Biochemist: The target is a DinB family protein from Calditrichota bacterium: MSQIQEKQSVKSVKHPHLQRLLTENKMVAEASATLVSQFSPAQLNWKPDAKIWSMLENFDHLNIIMGMYFPAMEKHLNMLKSRDLKSTDAFKPTWFGKMFVGIVLPESTRKMKTVGVFVPQQGTKDPEEVMQQFEKNIAQLDQMIFESDGYALNYKKFASPASALVRLTLGEALWLQVAHNHRHLLQAKRLQELSDFPKV

The starting minibinder is: QKKTAKELLKELMKAMSNGESPEKAMRLLKELEEALEEEGDDEENEMIYMAAAFLALAATFGDGGGDDYIDFSNMTVEELIKLFQ

A model of the two together, with the target as the first chain:
Amino acid sequence: MSQIQEKQSVKSVKHPHLQRLLTENKMVAEASATLVSQFSPAQLNWKPDAKIWSMLENFDHLNIIMGMYFPAMEKHLNMLKSRDLKSTDAFKPTWFGKMFVGIVLPESTRKMKTVGVFVPQQGTKDPEEVMQQFEKNIAQLDQMIFESDGYALNYKKFASPASALVRLTLGEALWLQVAHNHRHLLQAKRLQELSDFPKV
Amino acid sequence: QKKTAKELLKELMKAMSNGESPEKAMRLLKELEEALEEEGDDEENEMIYMAAAFLALAATFGDGGGDDYIDFSNMTVEELIKLFQ
């Protein structure tokens, strides 16, 4: 028992930036699973009005974004690995990177509409389908954080898949995804605090 | 005749504020990227680039619903950049 749990919990990284991201990503995964386990499908799909996302719509949005970004992030990580671009340099977000992540941080008060293909599809969702995909995506993010350890987190930017105007280093892209997932976890959690949130 | 980066940015800000089609917003972002590549690297175009990059980020990582949405339709480029500083 203890040897198995130690192996499962020992997935760790040396780089301080990646340590923080790994810890936060694991907390988000556990808190998301706990949140969803507490409620019925009707509660998970409840919307206070047509313009506010349900709990499941928040996670579906995260699945859409991770699915879009992961291929570009993995391509960049694979480039670092194939060229043996190793580094122990501290993570140094660029000015644009700090500003981009700052918008999505869980404590940010800035609210902006998501547009286009990034809006979750409207309608009742299957909790199992959404959360299985989320667990798969967040585990994939966990694996990318782990595999990035020892590689050049600050080396070159790659274009985001939504727009070449948004360019990110690997360290920034990993941070953005973790922060964004945390933000929407908190957004989903706040729905249960609304006075009209259904009890069943 | 091609629209300038500044004109495209204003169209994008209006489209995002009016809730116009997602396809239009994405097309405007692409055209804006191309215009910025063709135009020079002056101070105004650096500001336009910054504003456009923030709008692209908002389109991707924005929130759903709520009362406190930012209305871009009457905002200057400088006001938009100030929101992200």
């Amino acid at each position: 028992m203890s040897q198995i749990q130690e192996k499962q919990s020992v997935k760790s990284v040396k780089h301080p930036h990646l340590q923080r991201l790994l810890t936060e990503n694991k907390m988000v995964a556990e808190a998301s699973a706990t949140l969803v386990s507490q409620f019925s499908p009707a509660q998970l799909n409840w919307k206070p009005d047509a313009k506010i996302w349900s709990m499941l719509e928040n996670f579906d949005h995260l699945n859409i974004i991770m699915g879009m970004y992961f291929p570009a992030m993995e391509k960049h990580l694979n480039m670092l690995k194939s060229r043996d671009l190793k580094s122990t340099d501290a993570f140094k977000p660029t000015w644009f990177g700090k500003m981009f992540v700052g918008i999505v941080l869980p404590e940010s008060t800035r609210k902006m509409k998501t547009v286009g293909v990034f809006v979750p599809q409207q309608g009742t969702k299957d909790p199992e389908e959404v959360m299985q995909q989320f667990e798969k995506n967040i585990a994939q993010l966990d694996q990318m954080i782990f595999e990035s350890d020892g590689y050049a987190l600050n080396y070159k930017k790659f274009a985001s898949p939504a727009s070449a105007l948004v360019r990110l280093t690997l360290g920034e892209a990993l941070w953005l995804q973790v922060a964004h997932n945390h933000r929407h976890l908190l957004q989903a959690k706040r729905l249960q605090e609304l006075s009209d949130f259904p009890k069943v | 005749q091609k629209k300038t980066a500044k004109e495209l940015l204003k169209e994008l800000m209006k489209a995002m504020s009016n809730g116009e089609s997602p396809e239009k917003a994405m097309r405007l972002l692409k055209e804006l990227e191309e215009a910025l590549e063709e135009e020079g690297d002056d101070e105004e175009n650096e500001m336009i680039y910054m504003a456009a990059a923030f709008l692209a980020l908002a389109a991707t990582f924005g929130d759903g619903g709520g009362d406190d949405y930012i209305d871009f339709s009457n905002m200057t480029v400088e006001e938009l950049i100030k929101l992200f500083q």

Structural biologist: All the structures and binding effects we discuss are predicted rather than measured.

Biochemist: Does the binder's T60I variant lose or gain affinity?

Structural biologist: It gains predicted affinity. In helix 3, either side chain packs against target Y69, F118 and A162. Isoleucine replaces a hydroxyl with more hydrocarbon, which probably suits this largely nonpolar patch. Binder G64 also gains a backbone hydrogen bond with target W53. This variant becomes the parent sequence, our basis for comparison.

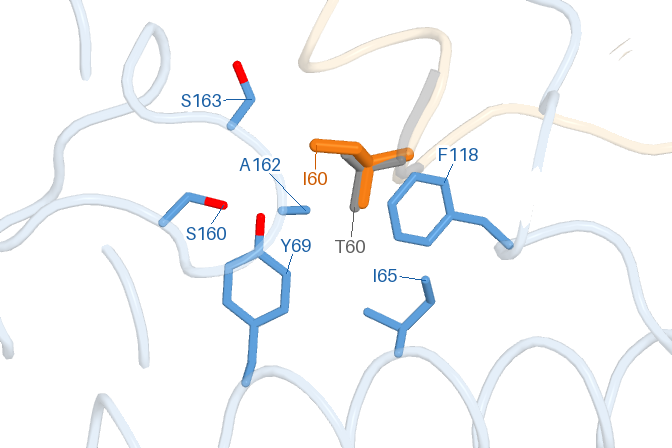
T60I near target Y69, F118 and A162, with the old side chain gray, the new one orange and target residues blue. The close-ups each come from a single predicted structure, whose polar contacts are dashed; the text counts only contacts that most of the models share.

Biochemist: Suppose we introduce G64P. What happens to binding?

Structural biologist: Predicted binding decreases. Proline rests against target W53, but this loop position loses its backbone bond to it, and binder F61 and G62 lose hydrogen bonds to target H180, T114 and H184. Proline lacks an amide hydrogen and restricts the backbone, either of which could upset the loop.

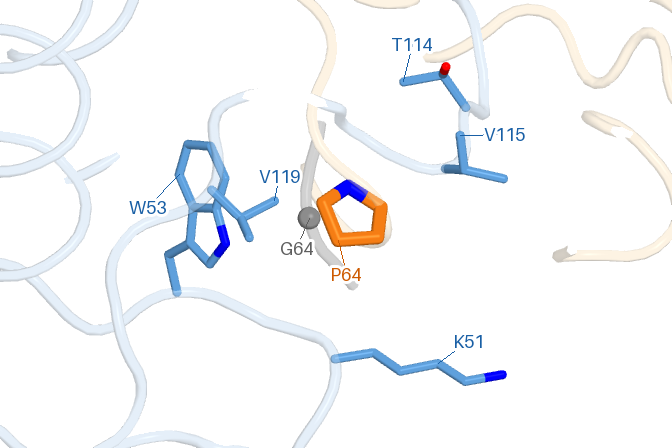
G64P near target K51, W53 and T114, with the old binder laid onto the new pose.

Biochemist: Do E33D, A53G and A59L together make the binder less effective?

Structural biologist: Yes, far less effective in the prediction. In helix 2, the shorter D33 keeps target L165 but loses A164. In helix 3, G53 only grazes target F100 and L165, where alanine packs, and L59 trades a backbone bond with target V115 for packing there and a bond to T114. Glycine may also destabilize the helix, but we cannot apportion the blame.

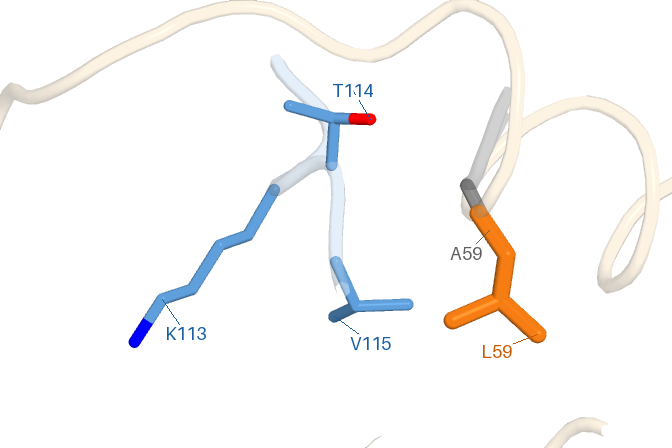
A59L beside target K113, T114 and V115.

Biochemist: Does I70E cost us any binding?

Structural biologist: No, predicted binding holds about level. This loop residue stops packing against target R110 but keeps its M112 contact and its backbone bond with K111, which may matter more than the side chain. The parent sequence retains I70.

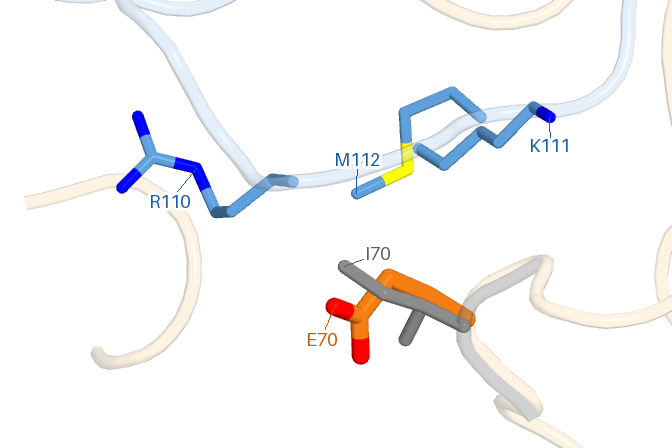
I70E beside target R110, K111 and M112.

Biochemist: How is binding affected by E33Y?

Structural biologist: Negatively, in the model. Tyrosine packs against target A164 and L165 as glutamate does, so the local contacts don't explain it. Farther away, binder G62 and D63 lose hydrogen bonds to target T114, perhaps because the ring shifts how the binder sits.

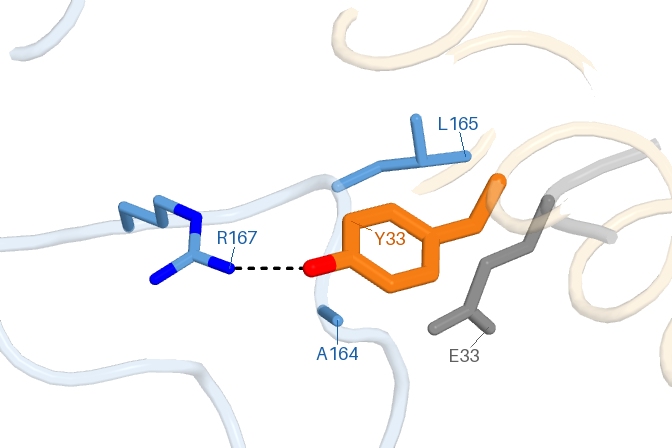
E33Y near target A164, L165 and R167.

Biochemist: Does A58V lose or gain affinity?

Structural biologist: Neither, to any clear degree, in the prediction. Both helix 3 side chains pack against target M112. Binder A59 gains a hydrogen bond to target T114, while binder G62 loses its bonds to T114 and H184. Valine seems to fit without adding much, and A58 stays.

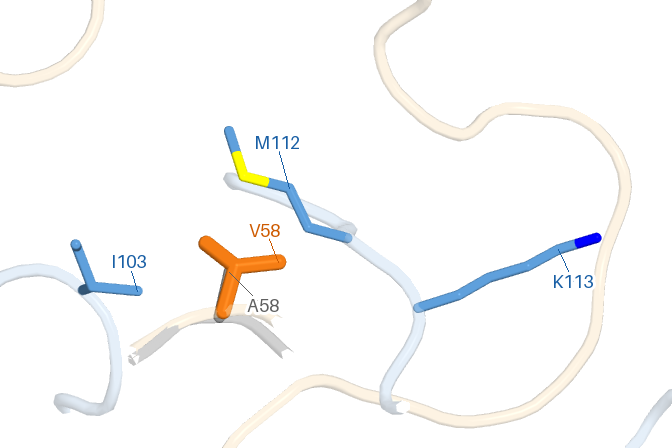
A58V near target I103, M112 and K113.

Biochemist: If we introduce F54L, what happens?

Structural biologist: Predicted binding increases. In helix 3, phenylalanine touches target W95, F96, M99 and F100, and leucine only M99 and F100. However, binder A53 now reaches target F96, and binder L83 and Q85 reach target R110 and M99. The smaller side chain may let its neighbors settle closer, though that is tentative. L54 joins the parent sequence.

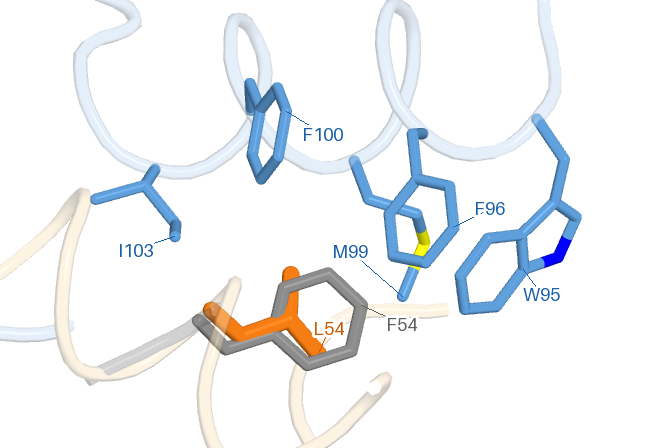
F54L among target W95, F96, M99 and F100.

Biochemist: Do L36I, A53Y and L54W make the binder less effective?

Structural biologist: Yes, predicted binding falls sharply, and no reliable bound arrangement emerges. In the parent sequence, L36 in helix 2 just brushes target L165, while A53 and L54 sit against the hydrophobic surface around target F100. Two large rings could overcrowd that surface, but the individual effects are unknown.

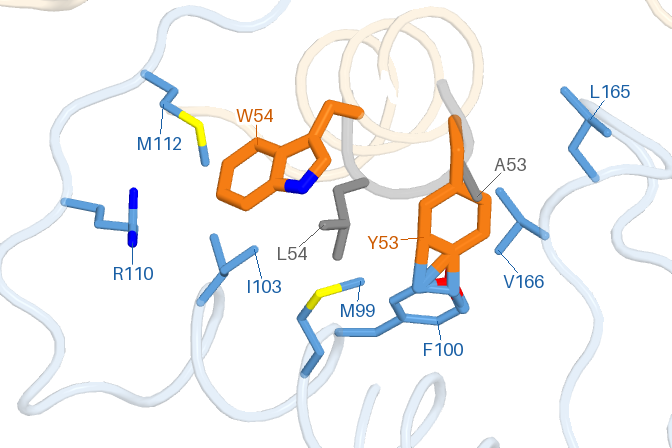
A53Y and L54W with target M99, F100, I103 and L165.

Biochemist: Do L29N, Y69F and I70Y cost us anything?

Structural biologist: Yes, a great deal of predicted binding. L29 in helix 2 scarcely meets target L165, whereas N29 hydrogen-bonds to target S163. Binder F69 keeps the tyrosine's packing against target K111, M112 and K113, but Y70 loses the backbone bond with K111. Helix 2 also loses contact with target V115 and G116. No single substitution can be held responsible.

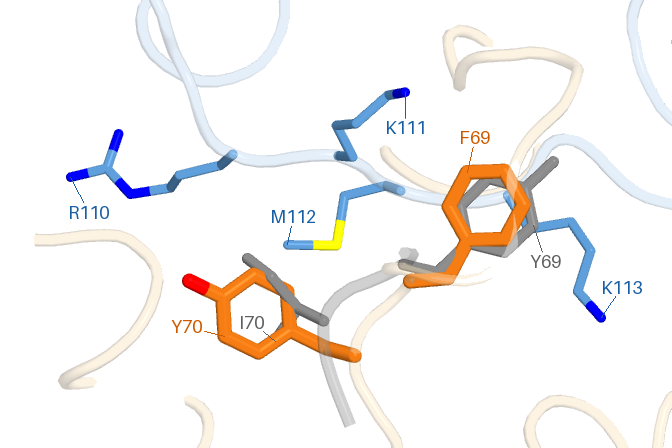
Y69F and I70Y along target R110, K111, M112 and K113.

Biochemist: How is binding affected by E20L, I70D and F84Y?

Structural biologist: Negatively, by prediction. Loop residue E20 hardly touches target K113, and leucine finds no lasting partner. D70 keeps the backbone bond with target K111 but exchanges packing on R110 and M112 for a salt bridge with R110. In helix 4, Y84 keeps target I103 and M112 while swapping M99 for R110. The new salt bridge may not repay the lost packing, though the causes are entangled.

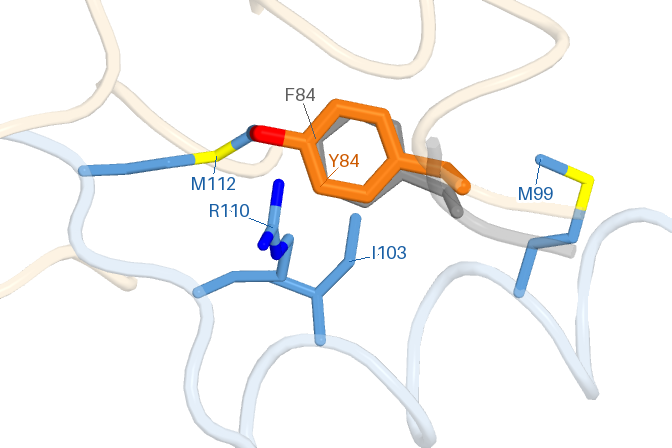
F84Y among target M99, I103, R110 and M112.

Biochemist: Does the A52L variant lose or gain affinity?

Structural biologist: It loses heavily in predicted affinity, with no dependable placement on the target. A52 in helix 3 makes only glancing contact with target L165. Leucine may be too large there, or may disturb the binder's own packing.

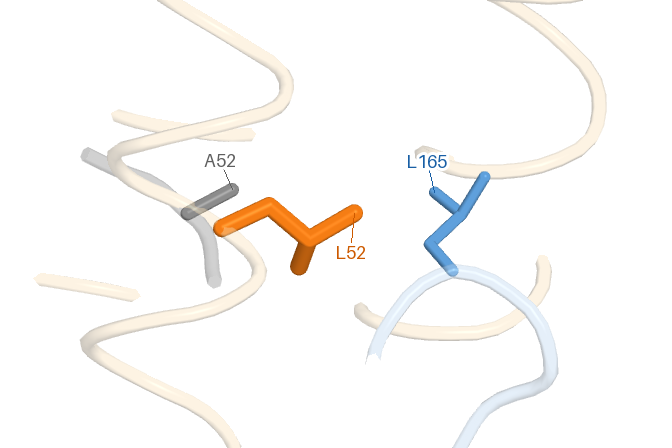
A52L with target L165.

Biochemist: Suppose we introduce L54H, A56V and F84Y. What happens?

Structural biologist: Predicted binding drops steeply. H54 keeps target M99 but swaps F100 for I103. V56, also in helix 3, shifts from target L165 to S163 and V166. Y84 keeps target M99 but exchanges I103 and M112 for R110, and helix 2 loses target V115 and G116. Polar groups at 54 and 84 may suit this greasy surface poorly, but neither is tested alone.

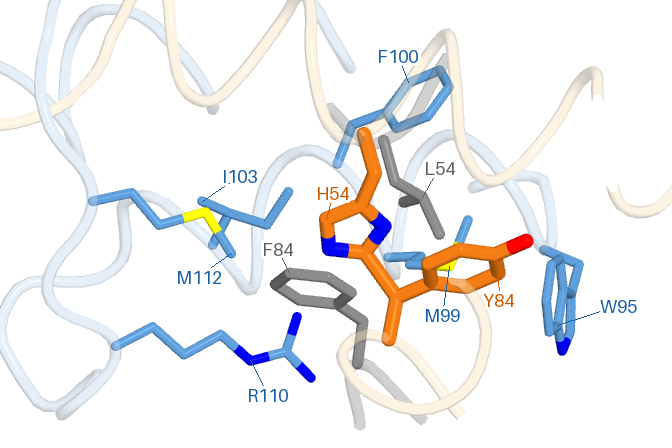
L54H and F84Y near target M99, F100, I103 and R110.

Biochemist: Does M50Q make the binder less effective?

Structural biologist: No, about equally effective in the model. Either helix 3 side chain packs against target W95 and F96, so glutamine's similar length may suffice despite its polar tip. Binder P22 loses contact with target V115, and the parent sequence is unchanged.

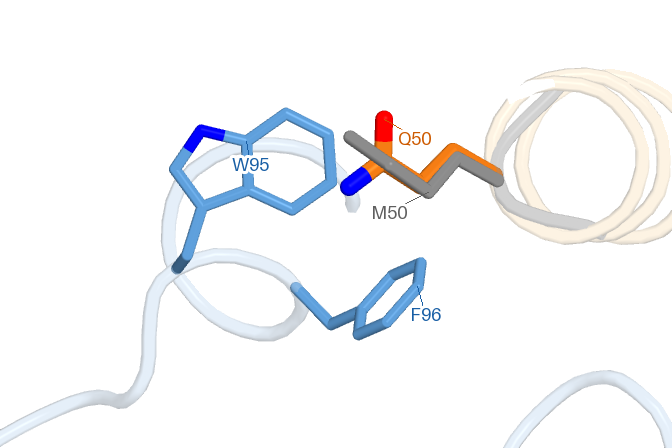
M50Q beside target W95 and F96.

Biochemist: Do P22G, M50Q and Y69V together cost us binding?

Structural biologist: No, they gain predicted binding. In helix 2, G22 only skims target V115, where proline packs. Q50 keeps target W95 and F96, and binder V69 keeps target K111 but gives up M112 and K113. Binder E33 picks up target A164, yet the contacts offer no clear explanation. M50Q alone changes little, suggesting the other substitutions or the combination matter. All three enter the parent sequence.

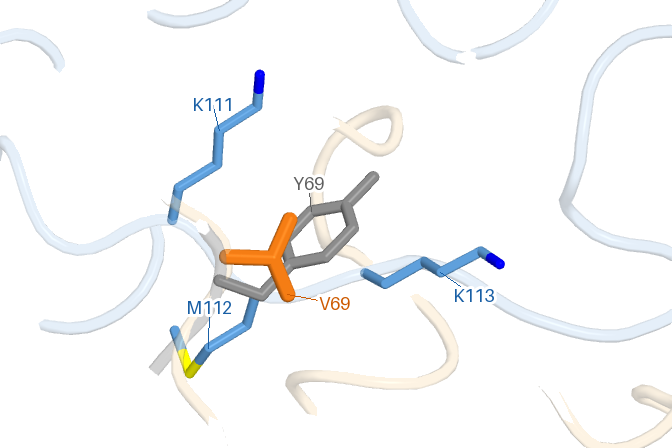
Binder Y69V beside target K111, M112 and K113.

Biochemist: How is binding affected by A25M, D63P and D68E?

Structural biologist: Very negatively, in the prediction. M25 in helix 2 packs against target V115 as alanine does. In the loop, D63 forms backbone bonds with target M112 and T114, a salt bridge with R183 and a hydrogen bond to Q187, and proline loses them all. E68 loses aspartate's salt bridge with target K111, though binder D67 forms one instead. D63P is the likeliest cause, but it isn't isolated.

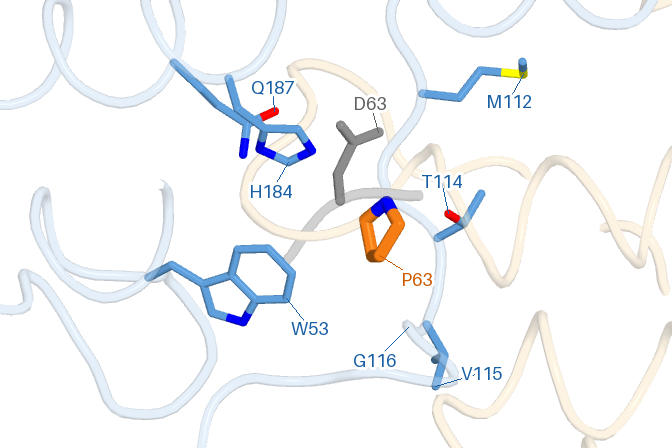
D63P near target M112, T114, H184 and Q187.

Biochemist: Does L54F lose or gain affinity against this parent sequence?

Structural biologist: Neither; predicted affinity is about the same. Phenylalanine regains target W95 and F96 but gives up I103, and binder I81 loses target W95. Leucine's earlier advantage may therefore be modest or depend on the surrounding sequence. L54 stays.

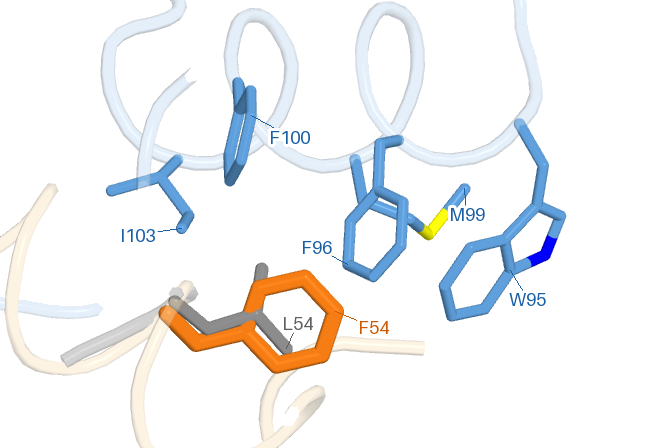
L54F among target W95, F96, M99, F100 and I103.

Biochemist: And if we introduce L83Y?

Structural biologist: Predicted binding stays roughly put. This helix 4 residue still packs against target R110 and adds a hydrogen bond to it through the backbone, while binder I70 loses its R110 contact. Those changes may offset each other, and L83 stays.

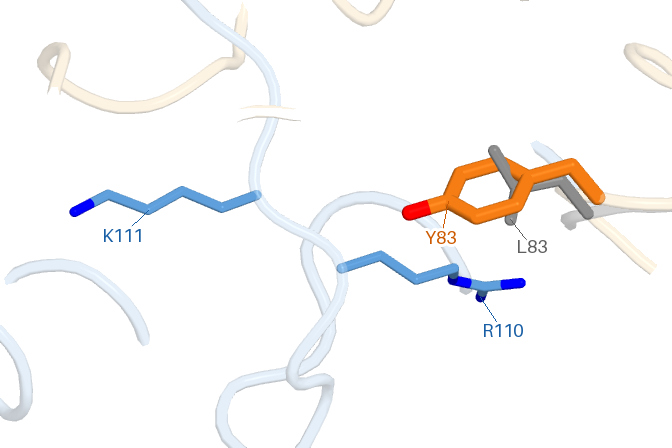
L83Y beside target R110 and K111.

Biochemist: Which design comes out best overall?

Structural biologist: The one carrying P22G, M50Q, F54L, T60I and Y69V. Its predicted binding is far better than the starting design's, with a confidently modelled interface: QKKTAKELLKELMKAMSNGESGEKAMRLLKELEEALEEEGDDEENEMIYQAAALLALAAIFGDGGGDDVIDFSNMTVEELIKLFQ

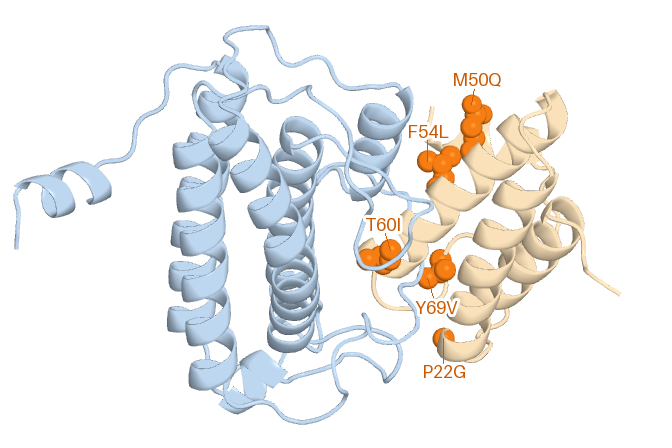
The final complex, with the target pale blue, the binder pale orange and side chains that differ from the start as orange spheres.

Biochemist: What does this target want from a binder?

Structural biologist: The predictions favor a hydrophobic face on binder helix 3. L54 and L57 cover target F100 and I103, I60 meets target Y69, F118 and A162, and F61 sits among target I65, V104, L176 and H180. Isoleucine does better than threonine at 60, and either leucine or phenylalanine serves at 54. Binder F84 extends the packing to target I103 and M112. L57 and F61 are never varied, so their importance is inferred from contacts.

They also favor keeping binder G62, D63 and G64 in the following loop, where backbone bonds reach target M112 and T114 and the aspartate pairs with target R183. Binder 70 bonds to target K111 through its backbone and accepts isoleucine or glutamate. Glutamine at 50, valine at 58 and tyrosine at 83 are tolerated too.

The predictions disfavor leucine at binder 52, where alanine serves, proline at 64 and tyrosine at 33. Proline at 63, glycine or tyrosine at 53, tryptophan or histidine at 54 and tyrosine at 84 also look risky, though that evidence comes only from combined substitutions.